The starting design is an antibody Fv modelled against a bacterial zinc-binding protein. Its heavy chain lies across a strand and neighbouring loops of the target, while its light chain meets a patch of charged side chains. Every structure and binding outcome here comes from computation, not experiment.

Target: MLDAICLQPCLGINDNLTTIGRQACYAAHLRLGPDKSHLGCAPALYAEVEEDVDFVRNDWVIAVESCEKECANHLVEEKKGQVHATVRVDQFLQQAGFDVPSLPREHAPLTHPAVVAVADEIVRVAGELAGREAP

Starting design: VH: EVQLQQSGPELVKPGASVKISCKASGYDFTLFKIHWVKQSHGKSLEWVGYTNTYNGYTGYNQKFKSKATLTLDNSSRTAYMELRSLTSEDSAVYYCVRFDESRSHKGTYYWGQGTTLTVSS VL: DIKMTQSPSSMYASLGERVTITCKASQGISLELSWFQQKPGKSPKTLIYRASQLADGVPSRFSGSGSGQDYSLTISSLEYEDMGIYYCLQDYLDPDTFGAGTKLELK

Predicted structure:
Amino acid sequence: MLDAICLQPCLGINDNLTTIGRQACYAAHLRLGPDKSHLGCAPALYAEVEEDVDFVRNDWVIAVESCEKECANHLVEEKKGQVHATVRVDQFLQQAGFDVPSLPREHAPLTHPAVVAVADEIVRVAGELAGREAP
Amino acid sequence: EVQLQQSGPELVKPGASVKISCKASGYDFTLFKIHWVKQSHGKSLEWVGYTNTYNGYTGYNQKFKSKATLTLDNSSRTAYMELRSLTSEDSAVYYCVRFDESRSHKGTYYWGQGTTLTVSS
Amino acid sequence: DIKMTQSPSSMYASLGERVTITCKASQGISLELSWFQQKPGKSPKTLIYRASQLADGVPSRFSGSGSGQDYSLTISSLEYEDMGIYYCLQDYLDPDTFGAGTKLELK
Repeated sequence: MLDAICLQPCLGINDNLTTIGRQACYAAHLRLGPDKSHLGCAPALYAEVEEDVDFVRNDWVIAVESCEKECANHLVEEKKGQVHATVRVDQFLQQAGFDVPSLPREHAPLTHPAVVAVADEIVRVAGELAGREAP
Repeated sequence: EVQLQQSGPELVKPGASVKISCKASGYDFTLFKIHWVKQSHGKSLEWVGYTNTYNGYTGYNQKFKSKATLTLDNSSRTAYMELRSLTSEDSAVYYCVRFDESRSHKGTYYWGQGTTLTVSS
Repeated sequence: DIKMTQSPSSMYASLGERVTITCKASQGISLELSWFQQKPGKSPKTLIYRASQLADGVPSRFSGSGSGQDYSLTISSLEYEDMGIYYCLQDYLDPDTFGAGTKLELK
């Protein structure tokens, strides 16, 4: 049985890139399904809830970062987990031609074009990880 | 085939430094941390620390923080441990280890062959 | 630091005998425990990971069990090739810590 994928977002609030990143994780989770993916809960991971610690230590981890601070990467490292891929929402949306300052800050529907674009990237990265194996 | 190939044995004088290498092959180097373990007198095992090959982060056992420096060269798929201010208490066999933490992989852990360090006055 | 108390420190056993080695952690470690075997002059070899999972290529006579603070390794029927030193390791919290080892010798 292949390892599931933990989607670990930066859960900042009151910021457009964190809003888009968070919503993209939900959309990607729905597409991958609950048998193949988990939504990372940063407060639960910080509190060392056993299930959340298990996800970052034993499954594939995609960090979904909103900026260069990469808080999700740091939290996973602090909890003895391993990040296997990082999606930089800020860089990705800029490269895809979105007008970042105009993106919604407090809420975006899962159908928002920026959310869909980032979710597509998360799913693509998940597929790449599923194709990689350690011997 | 997965391999961790360590540098050869070292005979050094007290006060010197030594740098032990661990070259990885046969797998995606960035997916797994490289850990270092000290074995004293053929039995006592102590964890020294690790390097995260994905991001270069290092973690140390506090006991070894003033003794060891862990570094990485991704281009050559090599991890390094430098031990400084050597004393006879640093004489040991040192291992690099790739721990496989994945559920779906068979729990296989790969140990380097070991590097014997002898600190002799 | 989490202290791992491994028992016994050494033992003699006969071929075909059931052997049990234990490790007790100074706090709960949530199944984050591995067992290793080391033969003279060789690197350690992983037998069990996550308390009870058999590593690839390891004979089925080896098994692991336990939870919380108390863990054990069992060899159901000892074979000649099982001689060596056995270690447990917790990797639940930094620093990772090993048991002191159990030397297993043929009676």

Numbering runs sequentially along each chain. Binder residues are marked heavy or light, and unmarked ones are the target's. Heavy Tyr54 rests along Val83 to Thr86, heavy Tyr50, Asn52 and Tyr57 surround Glu77, and light Asp94 and Asp96 pair with Lys80. Each round starts from the working design, the best so far.

Would heavy S104D + H105G make the binder better? Probably not; it looks worse. Heavy Ser104 hydrogen-bonds to Asp3, and heavy His105 lies against Glu133 and Ala134. The variant cannot be placed reliably, but aspartate may repel Asp3, and glycine leaves no side chain to pack.

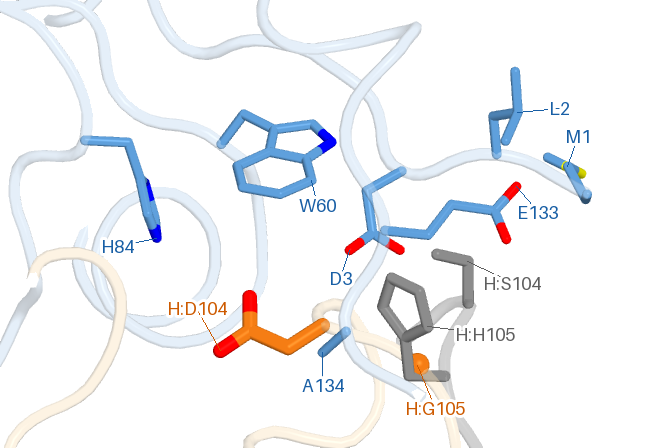
Heavy S104D + H105G laid onto the earlier design's pose near Asp3, Glu133 and Ala134, with old side chains gray, new ones orange and target residues blue. In every panel, a dashed line is a polar contact in that particular model; the text counts only contacts that most of the models share.

Which direction does predicted binding move with heavy T30R + N52V? Sharply downward. Heavy Thr30 only grazes the target, whereas heavy Asn52 hydrogen-bonds to Glu77 and Gln82. Valine cannot make those bonds, a plausible cause, though there is no dependable structure to check.

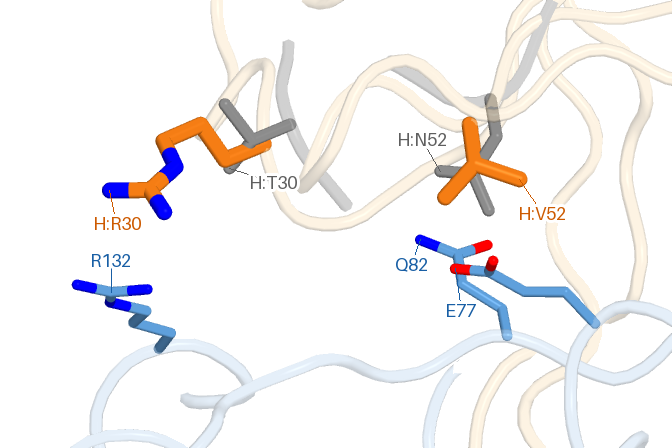
Heavy T30R + N52V with Glu77, Gln82 and Arg132.

What does heavy N52Y + light L93Y do to the modelled strength of the complex? Weakens it greatly. Light Leu93 merely brushes Lys80, so suspicion falls on replacing the small, hydrogen-bonding heavy Asn52 with a bulky ring. How the variant sits is uncertain.

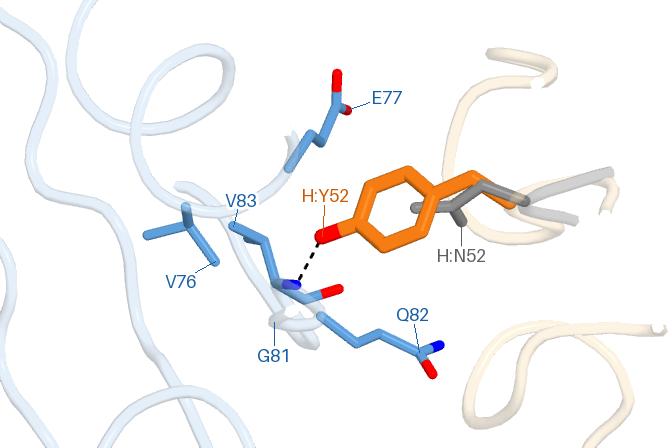
Heavy N52Y near Glu77, Gly81 and Gln82.

With heavy K33R + Y54H, is the binder predicted to become less sticky? No, about equally sticky, so the working design stays. Heavy Arg33 keeps the lysine's bond to the Gly81 backbone and adds a salt bridge to Glu77. Heavy His54 preserves the tyrosine's packing and its bonds to Thr86, suggesting that another polar ring can serve. Nearby, heavy Asn52 trades its bond to Gln82 for one to the Val83 backbone.

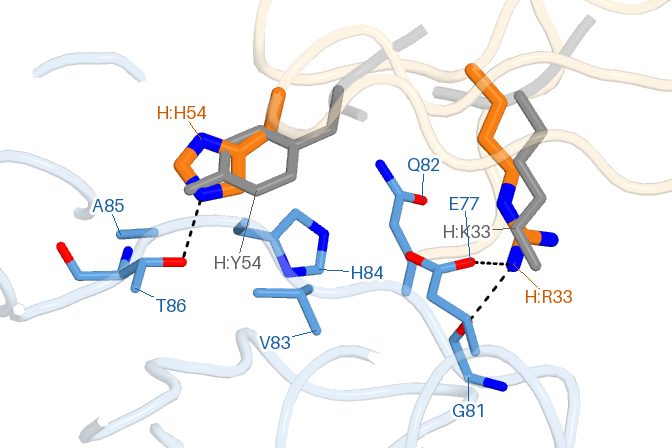
Heavy K33R + Y54H with Glu77 and the stretch from Gly81 to Thr86.

Is heavy Y57N + S104R expected to hold onto the target as well as before? No, far less well. The substitutions remove the ring that covers Glu77 and the hydroxyl that bonds to Asp3. Arginine might seem a natural partner for Asp3, but no trustworthy arrangement emerges to support that.

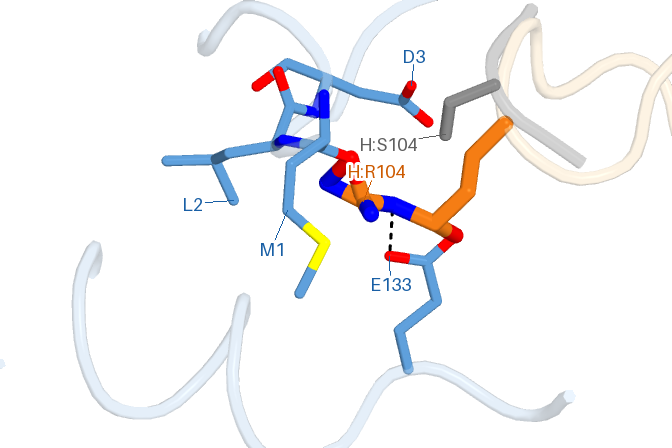
Heavy S104R near Met1, Asp3 and Glu133.

Is predicted binding diminished with heavy E101N + light E32Y? No; it is enhanced, and both substitutions enter the working design. Both glutamates only skim Arg57 and Asn58, as does the new heavy Asn101. Light Tyr32, however, lies against Arg57 and hydrogen-bonds to Asp54, although heavy Arg103 loses its salt bridge there. The tyrosine's contacts may explain the gain, as may shedding negative charge near Asp54.

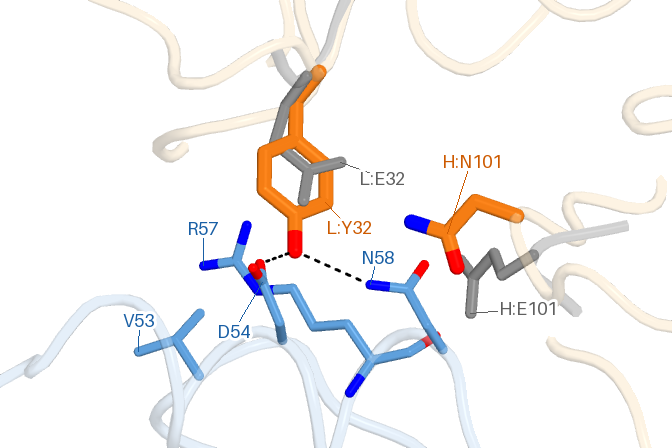
Heavy E101N + light E32Y with Asp54, Arg57 and Asn58.

Would heavy F32T + Y54N improve the binder? Probably not; it looks worse. Heavy position 32 makes only glancing contact with Gln82 either way. Heavy Asn54 still reaches His84 but gives up Val83, Ala85 and the bonds to Thr86, so it seems too short to replace the ring.

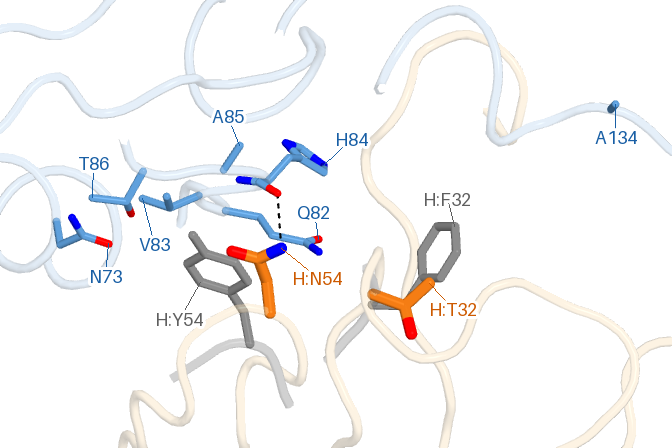
Heavy F32T + Y54N with Gln82, His84, Thr86 and Ala134.

Where does computed binding go with heavy Y54V + light D96Y? Steeply downward. No reliable placement results, but valine lacks the reach and hydroxyl that heavy Tyr54 brings to Thr86, and tyrosine cannot replace the salt bridge from light Asp96 to Lys80. Either loss could matter.

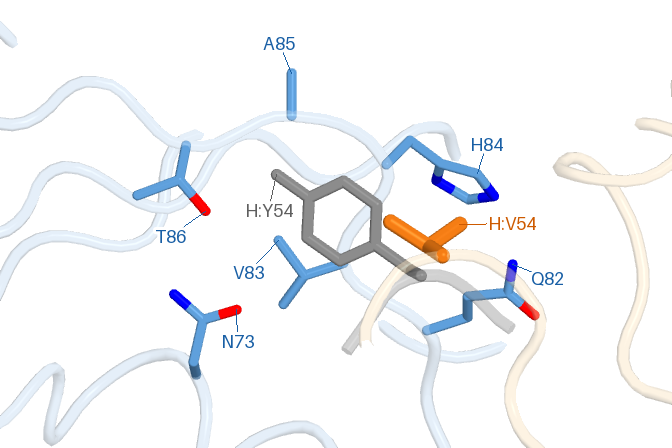
Heavy Y54V beside Val83, His84, Ala85 and Thr86.

What does light D91Y + D96Y do to the predicted strength of the complex? Weakens it severely. Light Tyr91 gains a backbone hydrogen bond to Arg57, which the aspartate hardly reaches, but light Tyr96 forfeits the salt bridge to Lys80. Both rounds that remove this charge fare badly, suggesting that Lys80 needs its acidic partner.

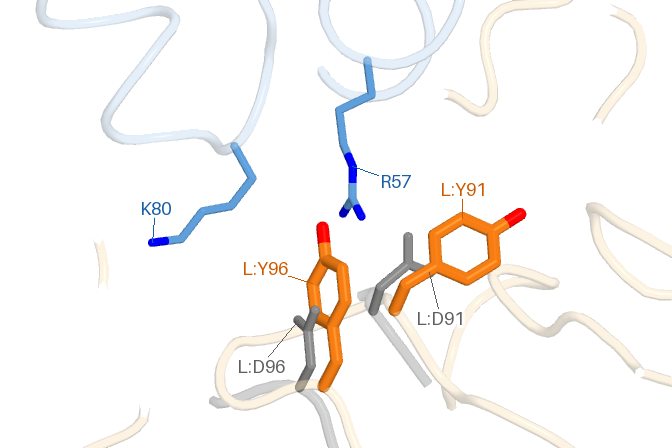
Light D91Y + D96Y with Arg57 and Lys80.

Does heavy T30R + light D91R make the modelled binder less sticky? Yes, less sticky. In the working design heavy Thr30 hydrogen-bonds to Arg132, and arginine loses that bond. Light position 91 stays at the fringe of Arg57 and Lys80. Both substitutions add positive charge near positive target residues, which may contribute.

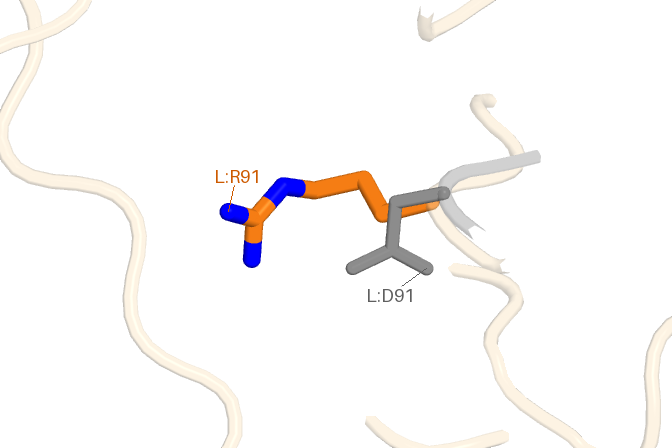
Light D91R, with no target residue close enough to draw.

Should heavy Y57H + light Y32H still hold on as well as before? No, the predicted hold is much weaker. Heavy Tyr57 rests on Glu77, while light Tyr32 engages Asp54 and Arg57. The smaller histidines may fall short of those partners, though the variant's position is too uncertain to tell.

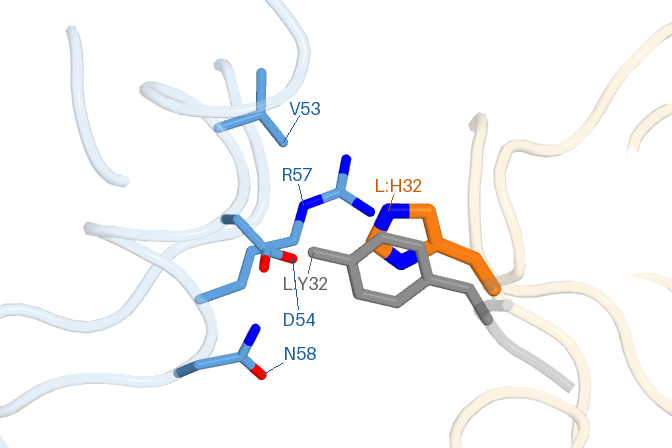
Light Y32H near Asp54, Arg57 and Asn58.

Is computed binding diminished with heavy K33N + N101R? Yes, greatly. Heavy Lys33 hydrogen-bonds to the Gly81 backbone, which a shorter asparagine may not reach, while heavy Asn101 has little contact to lose. Without a credible structure, the two effects cannot be separated.

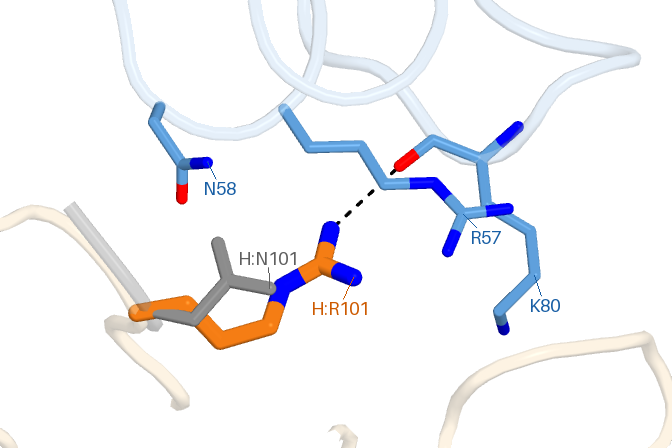
Heavy N101R near Arg57, Asn58 and Lys80.

Would heavy S102G + light L93Y make the binder better? Probably, yes, and both are carried forward. The contacts do not explain why. Glycine drops the serine's bond to Asp3, heavy Ser104 loses its backbone bond there, and light Tyr93 grazes Lys80 just as leucine does. Heavy Lys33 regains contact with Gln82, and glycine may let its own loop settle more comfortably.

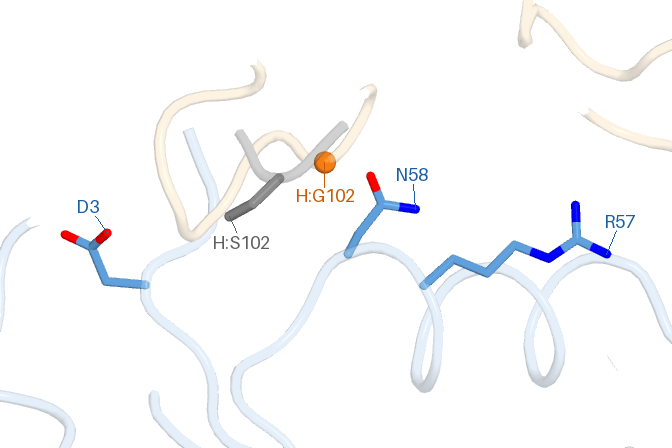
Heavy S102G with Asp3, Arg57 and Asn58.

Which way does predicted binding move with heavy Y57R + G102S? Downward. Heavy Arg57 keeps contact with Glu77 and adds a bond to His74, and heavy Ser104 recovers its backbone bond to Asp3. However, packing is lost between heavy Phe32 and Ala134, and between heavy Asn52 and Glu77. Extra hydrogen bonds need not add up to a better design.

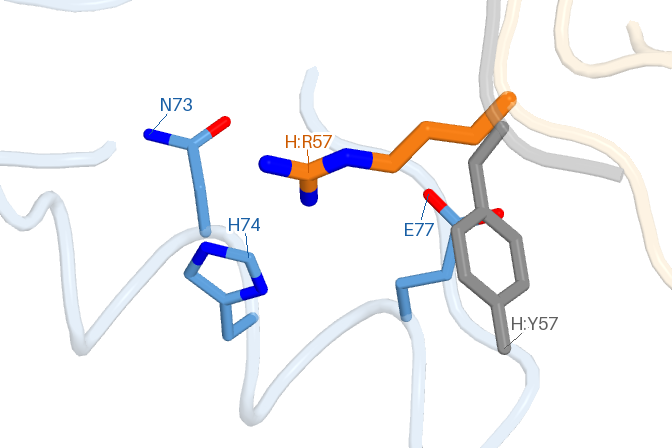
Heavy Y57R with Asn73, His74 and Glu77.

What does heavy G26V + F32S do to the computed strength of the complex? Nothing notable, and neither is kept. Heavy position 26 loses a faint touch on Pro135, and heavy Ser32 gives up the phenylalanine's contact with Ala134. These contacts with the target's tail appear dispensable, or small shifts elsewhere compensate.

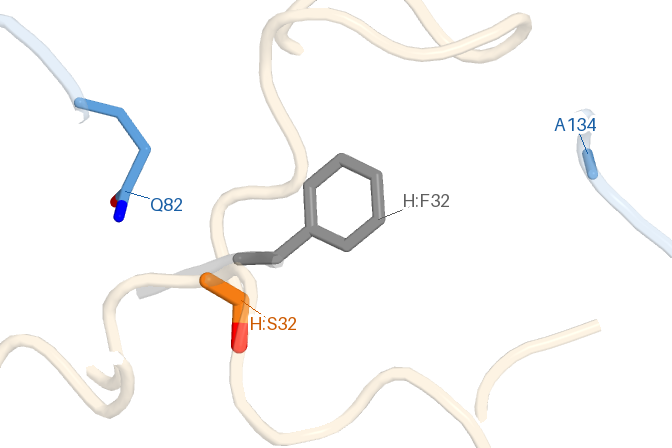
Heavy F32S with Gln82 and Ala134.

With light Y32S + Y93L, is the binder expected to become less sticky? Yes, it is. Light Ser32 loses the tyrosine's bonds to Asp54 and Asn58 and scarcely reaches Arg57, while light position 93 stays marginal to Lys80. The missing ring at light 32 is the more visible explanation, though the return to leucine may also count.

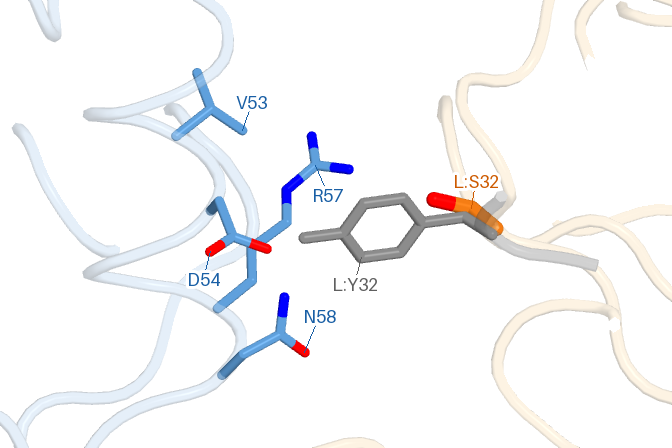
Light Y32S with Asp54, Arg57 and Asn58.

Is heavy D100G + N101R predicted to hold on as well as before? Yes, and even better, so both are kept. Heavy position 100 has no steady contact before or after, and heavy 101 just shifts from brushing Asn58 to brushing Arg57. The gain may be indirect: new backbone bonds link heavy Gly102 to Asn58 and heavy Thr30 to Gln82, and a more positive loop may suit the nearby Asp54 and Asp59. Since heavy N101R is tolerated here, heavy K33N becomes the likelier culprit in their earlier pairing.

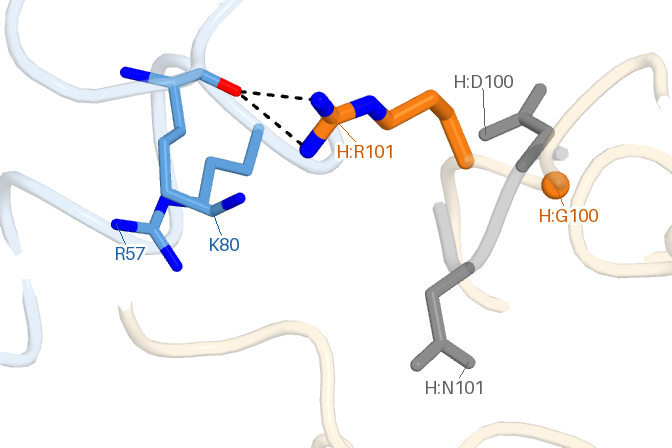
Heavy D100G + N101R with Arg57 and Lys80.

The best design overall carries heavy D100G + E101R + S102G and light E32Y + L93Y, and is predicted to bind far better than the start.

Final design: VH: EVQLQQSGPELVKPGASVKISCKASGYDFTLFKIHWVKQSHGKSLEWVGYTNTYNGYTGYNQKFKSKATLTLDNSSRTAYMELRSLTSEDSAVYYCVRFGRGRSHKGTYYWGQGTTLTVSS VL: DIKMTQSPSSMYASLGERVTITCKASQGISLYLSWFQQKPGKSPKTLIYRASQLADGVPSRFSGSGSGQDYSLTISSLEYEDMGIYYCLQDYYDPDTFGAGTKLELK

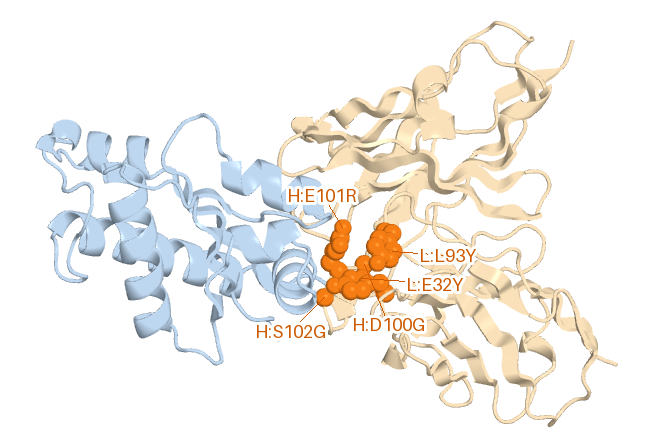
The whole final complex, with the target pale blue, the binder pale orange and side chains that differ from the start as orange spheres.

What does this target want? Substitutions come in pairs here, so each position's role is an inference. The predictions favor a polar ring, tyrosine or histidine, at heavy 54 to span Val83 to Thr86. Around Glu77, Gly81 and Gln82, they favor a long positive side chain at heavy 33, asparagine at heavy 52 and tyrosine at heavy 57. On the light chain, they favor tyrosine at 32 against Asp54, Arg57 and Asn58, and an acid at 96 facing Lys80, alongside the untested light Asp94. Heavy 100 to 102 does best without acids and with glycines flanking an arginine.

The predictions argue against hydrophobic or bulky replacements at heavy 52, short side chains at heavy 33, heavy 54 or light 32, and removing the charge at light 96. Variants with arginine at heavy 30 or either charge at heavy 104 also fare poorly.